# Mutating an antibody Fv against 3-oxoacyl-ACP synthase

The target is 3-oxoacyl-ACP synthase from the Bacillus cereus group, possibly one domain of it.

Target sequence: MLEDQNKVNKPILTNASKERIQQSLQQSLQYNEEIFLSYYRNGYLHHLYITVTSIDPGNKSIHCLDAYGSHVQFKFEELIDIK

Starting Fv, numbered sequentially along each chain: VH: QVQLPESGPRLVKPSETLSLTCSVSGEPVKGKNVNWTWIRQHPGKGLEWIGNIARYDQAIYSPSLKTRLTISIDTSKNQFYLRLNSATAADTAVYYCARVLFLILGPGIGTVVMDVWGQGTTVTVSS VL: DIVMTQSPLSLPVTPGEPASISCRSSQSLLYSEGNNDLDWYLQKPGQSPQLLIYLASNRFSGVPDRFSGSGSGTYFTLKISRVEAEDVGVYYCMQNLQFPYTFGQGTKVEIK

Computed backbone of the complex, before any changes:
Amino acid sequence: MLEDQNKVNKPILTNASKERIQQSLQQSLQYNEEIFLSYYRNGYLHHLYITVTSIDPGNKSIHCLDAYGSHVQFKFEELIDIK
Amino acid sequence: QVQLPESGPRLVKPSETLSLTCSVSGEPVKGKNVNWTWIRQHPGKGLEWIGNIARYDQAIYSPSLKTRLTISIDTSKNQFYLRLNSATAADTAVYYCARVLFLILGPGIGTVVMDVWGQGTTVTVSS
Amino acid sequence: DIVMTQSPLSLPVTPGEPASISCRSSQSLLYSEGNNDLDWYLQKPGQSPQLLIYLASNRFSGVPDRFSGSGSGTYFTLKISRVEAEDVGVYYCMQNLQFPYTFGQGTKVEIK
């Protein structure tokens, strides 16, 4: 109920932001480093910690473990920021 | 190397809070690629998962215990805790803490395991 | 919840002979091709559980190669090629595909 009232527009990414995201994904994949992902889904920004297990260019997606070790997946288009 | 001794009262009265401590030695409690878990074993029975806590203070609980259960971390003491409110005789068990280690073995191949366990502490809930 | 069912619940063995324990899950544990979130633990008498096998078939560090795991989907097997006296205890399968994590009932392995 309250979540519907707080929907936001999808952020527009700069080229610099896209480069930082790509670099962070590759670093997470290469070194098994946990990263803090912001992603846009269903009208909201969401945040969670992930570790990237694969980058799938064919399906334009990444496969990850979340902070609990559960399997999660994101489309490239959903990725907004990585810290 | 890594050791996880459990401590706390061995006897808890019904309706009181069951409180246990897991002391983490050999690594930081908020370490890389680790979470922490509580597991219990009722007398003569098998293992039951209670809950996990992630290093960012995010906890997830067994649905059967969720309304009574709190798991937390104290970084300054390098410990994590179990609090189970409103104890009953059904909570009598050996309680184990354990490390949840992330294993990433290759592209798309990742899991968690409970690779280090404490020695266990027996808690009896009785009048 | 994913229900884990082990068979047999009691397994008397003779040292030097093979042993086999099965575990069935109420749902598939496959999360990607060839990868199942199924672990095996051993609890020796008077001890805490210890990890033996993860992802259905991978031996954890320090686990003797007489232990092997196999299976996929909903049916899994732990085998001990030649049982030794130190292998006695209760073996548990466990799934960590989804919360709550759930264990099988245990299989008690003991010397005849």

Every structure here is predicted, and every verdict on binding is computed from those structures rather than measured.

## 1. Heavy-chain N33T and light-chain Y31H

Heavy-chain Asn33 grazes target Asn32, and light-chain Tyr31 rests against target His71. Do N33T and Y31H reduce predicted affinity?

Result: Yes, sharply. The mutant cannot be placed reliably on the target. A smaller ring may cover His71 less well, but either mutation could be responsible.

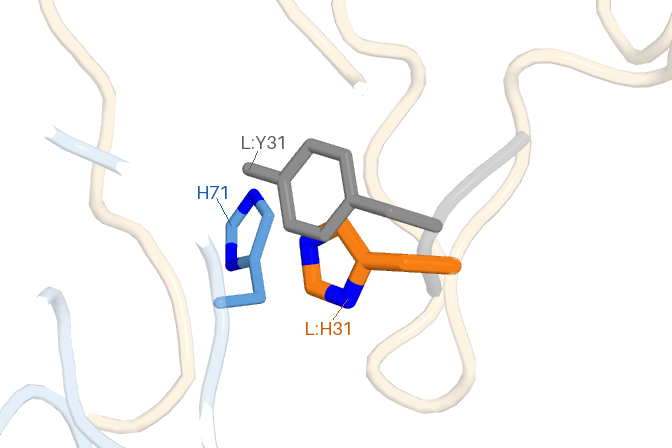
Light-chain Y31H beside target His71, with the old side chain gray, the new one orange and target residues blue. Here and below, any dashes link polar atoms that lie close in one sampled model; the text goes by what most predictions agree on, which may be fewer bonds.

## 2. Light-chain D37Q

Light-chain Asp37 hydrogen-bonds to target His71. Does D37Q show enhanced predicted affinity over the current lead, the starting Fv?

Result: No, it is diminished. The binding position becomes uncertain. Glutamine is longer and uncharged, so His71 may prefer a short, acidic partner.

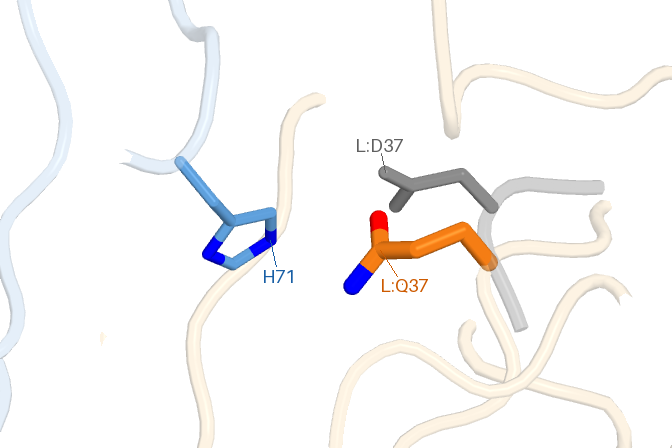
Light-chain D37Q beside target His71.

## 3. Heavy-chain R55Q and T111I

Heavy-chain Arg55 forms a salt bridge with target Glu34, while Thr111 brushes target Leu65. Would R55Q and T111I likely compromise the antibody's hold?

Result: Yes, severely, by prediction. No dependable complex emerges. Neutral glutamine cannot form the salt bridge, a plausible cause, though T111I may contribute.

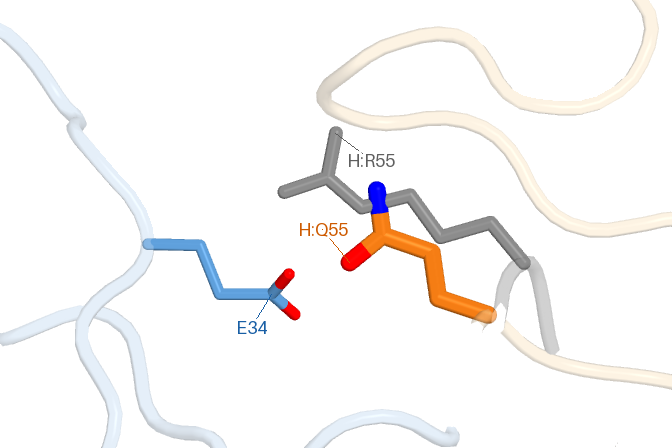
Heavy-chain R55Q near target Glu34, with the mutant overlaid on the earlier design's pose.

## 4. Heavy-chain R55Y and A59S, light-chain Y31L

Heavy-chain Arg55 pairs with target Glu34, heavy-chain Ala59 skims target Tyr68, and light-chain Tyr31 lies against target His71. What is the likely effect of R55Y, A59S and Y31L?

Result: A large predicted loss in binding. The model settles on no trustworthy arrangement. Losing a positive charge and the ring beside His71 could both matter, but the effects cannot be separated.

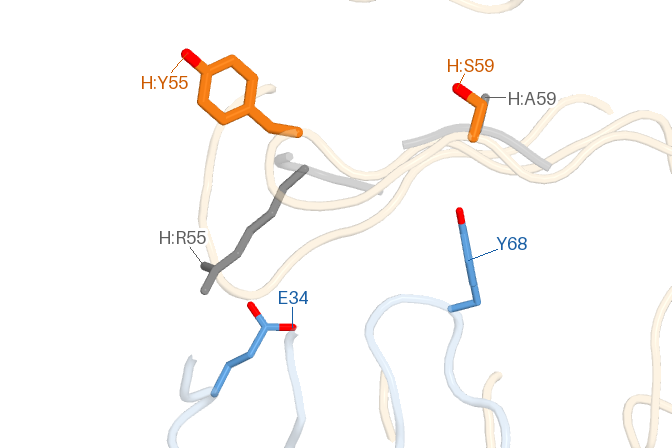
Heavy-chain R55Y and A59S near target Glu34 and Tyr68, overlaid on the earlier design's pose.

## 5. Heavy-chain I60V

Heavy-chain Ile60 sits against target Tyr68. Will the target be bound less tightly after I60V?

Result: No, about equally tightly in the model, so the current lead stays. Valine still meets Tyr68, suggesting that isoleucine's extra carbon adds little.

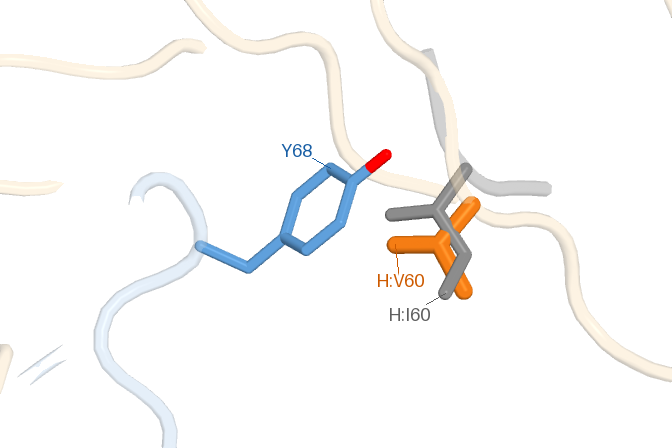
Heavy-chain I60V beside target Tyr68.

## 6. Heavy-chain P107A

Heavy-chain Pro107, in CDR-H3, lightly touches target Thr53 and Ser54. Does P107A reduce predicted affinity?

Result: No, it leaves it much as it is, and the mutation is not kept. Alanine makes the same faint contacts, so proline's rigidity seems dispensable here.

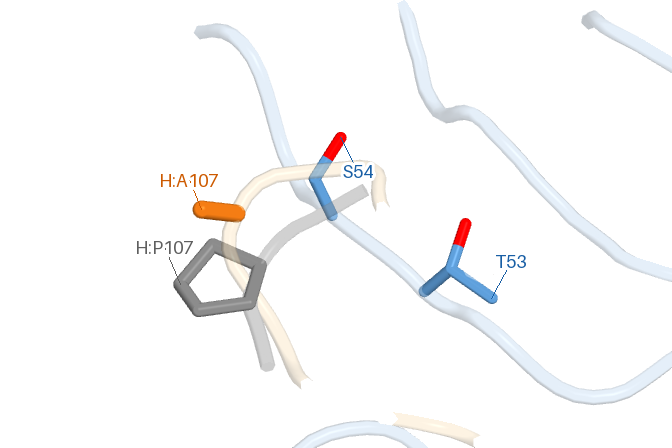
Heavy-chain P107A near target Thr53 and Ser54.

## 7. Heavy-chain K32R and G106E

Heavy-chain Lys32 grazes target Tyr31 and Asn32, and Gly106 grazes target Thr53. Does the K32R/G106E mutant show enhanced predicted affinity over the current lead?

Result: No, it is diminished. Its placement is unreliable. Glutamate may restrict a loop that needs glycine's flexibility, but the faint original contacts do not explain the loss.

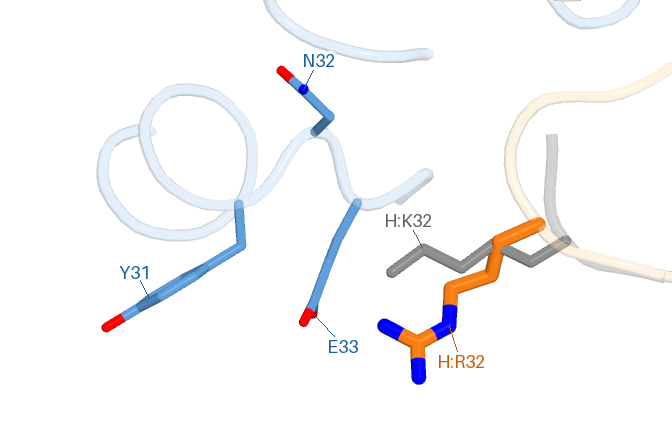
Heavy-chain K32R near target Tyr31, Asn32 and Glu33.

## 8. Heavy-chain G108L, light-chain Y31F and D37R

Heavy-chain Gly108 makes a backbone-to-backbone hydrogen bond with target Thr53. Light-chain Tyr31 and Asp37 both engage target His71. Would G108L, Y31F and D37R likely compromise the hold?

Result: Yes, a much weaker hold is predicted. No convincing binding mode appears. Leucine may crowd the target strand, and arginine reverses the charge beside His71, but no single mutation can be blamed.

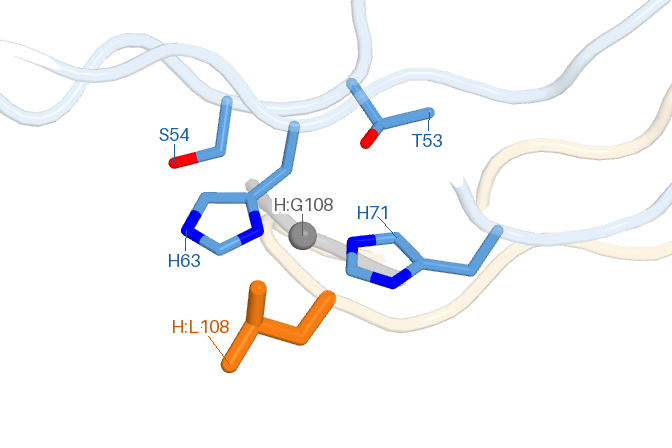
Heavy-chain G108L near target Thr53, Ser54, His63 and His71.

## 9. Heavy-chain R55K

Heavy-chain Arg55 supplies the positive charge opposite target Glu34. What is the likely effect of R55K?

Result: No real change in predicted binding, so arginine stays. Lysine preserves the salt bridge. Heavy-chain Tyr56 loses its hydrogen bond to Glu34, while heavy-chain Ala54 and Ile104 gain contact with target Ala67 and Thr53, respectively. Alongside mutants 3 and 4, this suggests that charge matters more than shape here.

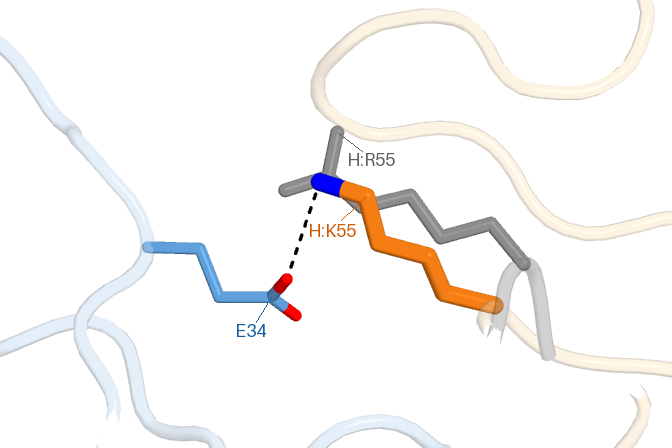
Heavy-chain R55K beside target Glu34.

## 10. Heavy-chain N35L and F102Y

Heavy-chain Asn35 hydrogen-bonds to the backbone of target Ala67, and Phe102 nestles against target Leu65, Ala67 and Gly69. Will the target be bound less tightly after N35L and F102Y?

Result: Yes, far less tightly by prediction. The complex is too uncertain to inspect. Leucine's side chain cannot hydrogen-bond, and tyrosine brings a hydroxyl to a largely nonpolar patch, so either could hurt.

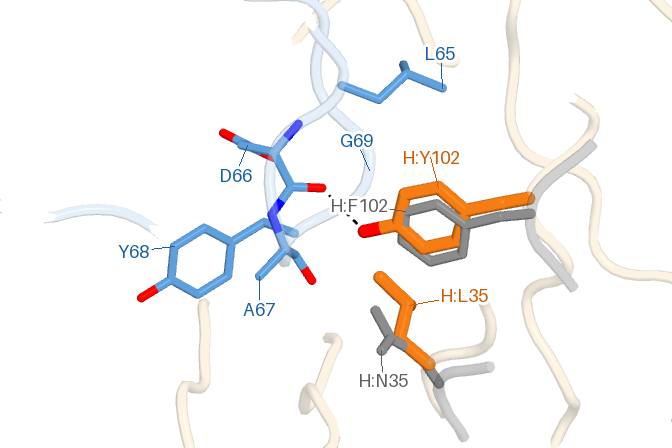
Heavy-chain N35L and F102Y near target Leu65, Asp66, Ala67, Tyr68 and Gly69.

## 11. Heavy-chain A59S, I60V and G110H

Heavy-chain Ala59 skims target Tyr68, Ile60 leans on it, and Gly110 just reaches target Leu65 and His71. Do A59S, I60V and G110H reduce predicted affinity?

Result: No, they raise it, and this mutant becomes the current lead. His110 fits against target Thr53, Leu65 and His71, hydrogen-bonding to His71 and the Gly69 backbone. Ser59 bonds to Tyr68 through its own backbone, and Val60 keeps its contact. Nearby, heavy-chain Ala54 and Ile104 meet target Ala67 and Leu65, respectively, and light-chain Tyr31 bonds to target His63.

A polar ring filling the space beside glycine is a plausible explanation. I60V alone changed little, but G110H is not isolated from its companions.

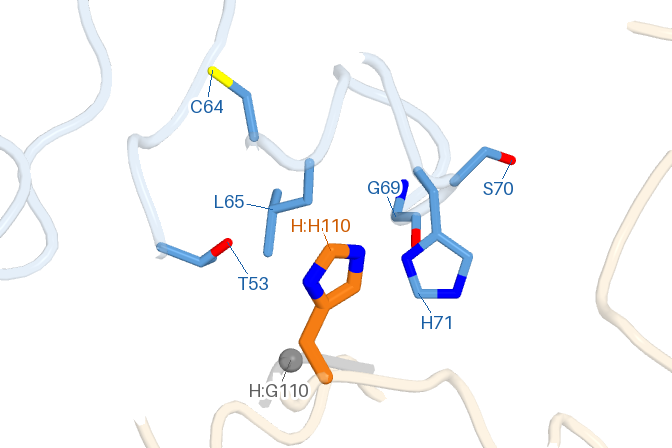
Heavy-chain G110H among target Thr53, Leu65, Gly69 and His71.

## 12. Heavy-chain Y56H

Heavy-chain Tyr56 hydrogen-bonds to target Glu34 and lies against both Glu34 and Tyr49. Does Y56H show enhanced predicted affinity over the current lead?

Result: Yes, it is enhanced, and Y56H is carried forward. Histidine keeps the same contacts, so they do not explain the gain. Its smaller, protonatable ring may suit the acidic neighbor better.

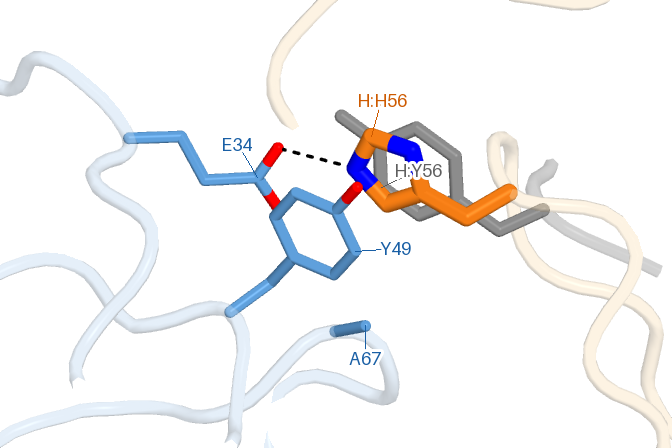
Heavy-chain Y56H near target Glu34, Tyr49 and Ala67.

## 13. Heavy-chain I104F

Heavy-chain Ile104 rests on target Asn32 and Leu65. Would I104F likely compromise the hold?

Result: Yes, the predicted hold weakens, so isoleucine stays. Phenylalanine additionally reaches target Thr51 and Thr53, but heavy-chain Asn35 loses contact with target Tyr68, as does Phe102 with target Ala67. The bulkier ring may push its neighbors off the target.

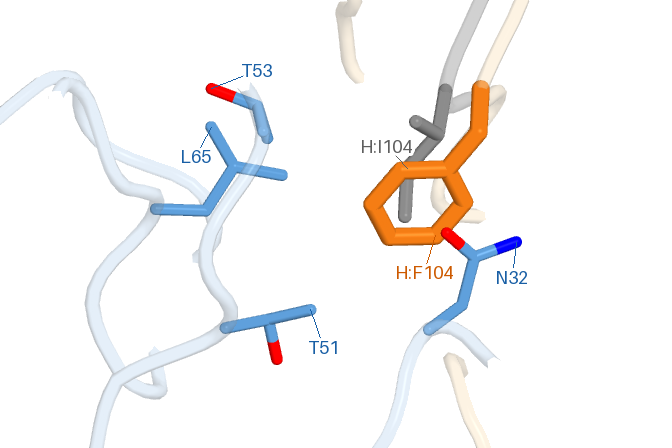
Heavy-chain I104F among target Asn32, Thr51, Thr53 and Leu65.

## 14. Heavy-chain N33K and A54N

Heavy-chain Asn33 brushes target Asn32, and Ala54 sits against target Ala67 and Tyr68. What is the likely effect of N33K and A54N?

Result: A predicted gain in binding, making this the current lead. Lys33 lies along target Asn32 and hydrogen-bonds to its backbone and to target Thr51. Asn54 keeps alanine's contacts, while heavy-chain Gln58 slips off Tyr68. Lysine's reach may explain the gain, though neither mutation is tested alone.

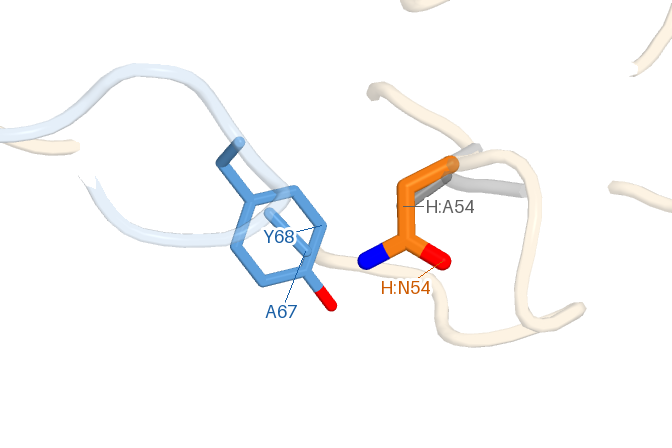
Heavy-chain A54N beside target Ala67 and Tyr68.

## 15. Heavy-chain G108A and light-chain Y101I

Heavy-chain Gly108 bonds backbone to backbone with target Thr53, and light-chain Tyr101 grazes target Tyr68. Will the target be bound less tightly after G108A and Y101I?

Result: No, the prediction is about level, and neither mutation is kept. Ala108 preserves the bond and adds contact with target His63. Ile101 makes no lasting contact, and heavy-chain Asn35 leaves Tyr68. A methyl group seems to fit at 108, although small gains and losses may cancel.

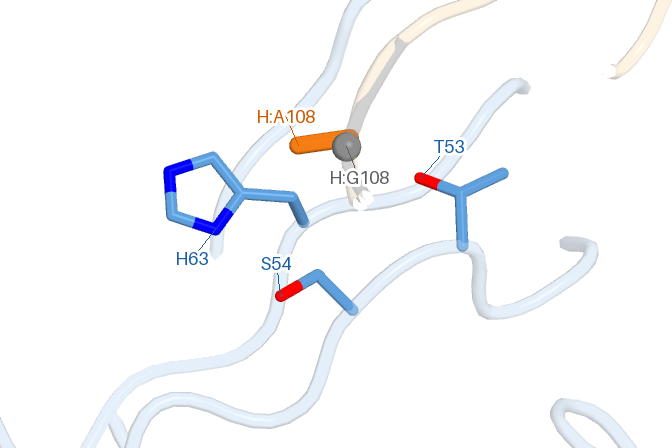
Heavy-chain G108A near target Thr53, Ser54 and His63.

## 16. Heavy-chain H110M and V112S, light-chain Y31N

In the current lead, heavy-chain His110 lies against target Thr53, Leu65 and His71, hydrogen-bonding to Thr53, His71 and the Cys64 backbone. Heavy-chain Val112 meets target Gly69, and light-chain Tyr31 meets His71. Do H110M, V112S and Y31N reduce predicted affinity?

Result: Yes, sharply, so the current lead stands. Met110 still touches Thr53 and Leu65, but its only hydrogen bond runs from its backbone to His71. Ser112 and light-chain Asn31 keep their contacts and add bonds to the Gly69 backbone and His71, respectively. Heavy-chain Asn35 switches its bond from the target Ala67 backbone to that of Tyr68, heavy-chain Asn52 and Gln58 also engage Tyr68, and Ile104 leaves Leu65.

The new bonds apparently cannot offset losing histidine's network or the larger side chains of valine and tyrosine. Each mutation's share is unknown.

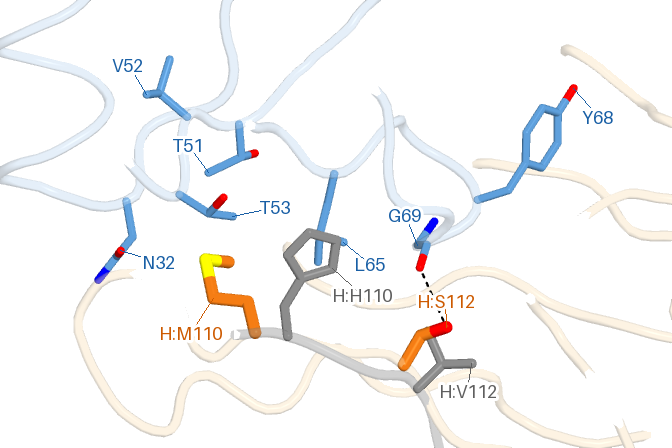
Heavy-chain H110M and V112S near target Thr53, Leu65, Tyr68 and Gly69.

## What this target wants from a binder

The best design is mutant 14, carrying heavy-chain N33K, A54N, Y56H, A59S, I60V and G110H. Its interface is confidently modelled, and it is predicted to bind far better than the starting Fv.

Final sequence: VH: QVQLPESGPRLVKPSETLSLTCSVSGEPVKGKKVNWTWIRQHPGKGLEWIGNINRHDQSVYSPSLKTRLTISIDTSKNQFYLRLNSATAADTAVYYCARVLFLILGPGIHTVVMDVWGQGTTVTVSS VL: DIVMTQSPLSLPVTPGEPASISCRSSQSLLYSEGNNDLDWYLQKPGQSPQLLIYLASNRFSGVPDRFSGSGSGTYFTLKISRVEAEDVGVYYCMQNLQFPYTFGQGTKVEIK

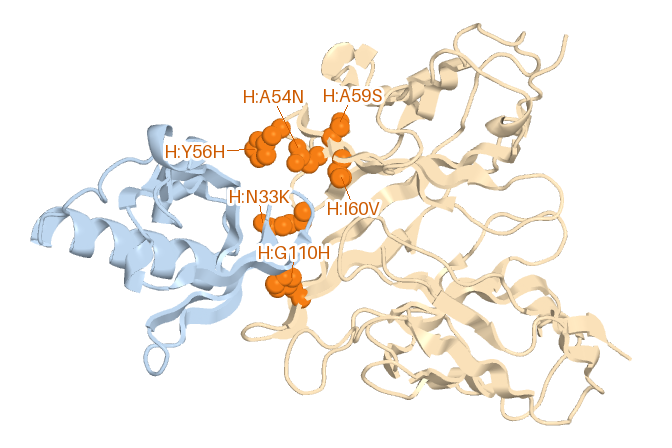
The final complex, with the target pale blue, the antibody pale orange and mutated side chains as orange spheres.

At target Glu34, the predictions favor arginine or lysine at heavy-chain 55, with histidine at 56. Near target Asn32 and Thr51, they favor a long hydrogen-bond donor at heavy-chain 33, as tested together with Asn54.

Around target Ala67, Tyr68 and Gly69, the favored design keeps a polar heavy-chain Asn35 and Ser59 for hydrogen bonds. Heavy-chain Phe102, Val112, valine or isoleucine at 60, and light-chain Phe99 supply nonpolar contact.

Across target Thr53, Leu65 and His71, the predictions favor a polar ring at heavy-chain 110, a small residue at 108 and isoleucine at 104. Light-chain Tyr31 and the short, acidic Asp37 complete the grip on His71.

They disfavor phenylalanine at heavy-chain 104 and glutamine at light-chain 37, each tested alone. Removing the charge at heavy-chain 55 or replacing light-chain Tyr31 also looks risky, though that evidence comes only from combined mutations. Extra contacts alone do not ensure better predicted binding, especially when established ones are lost.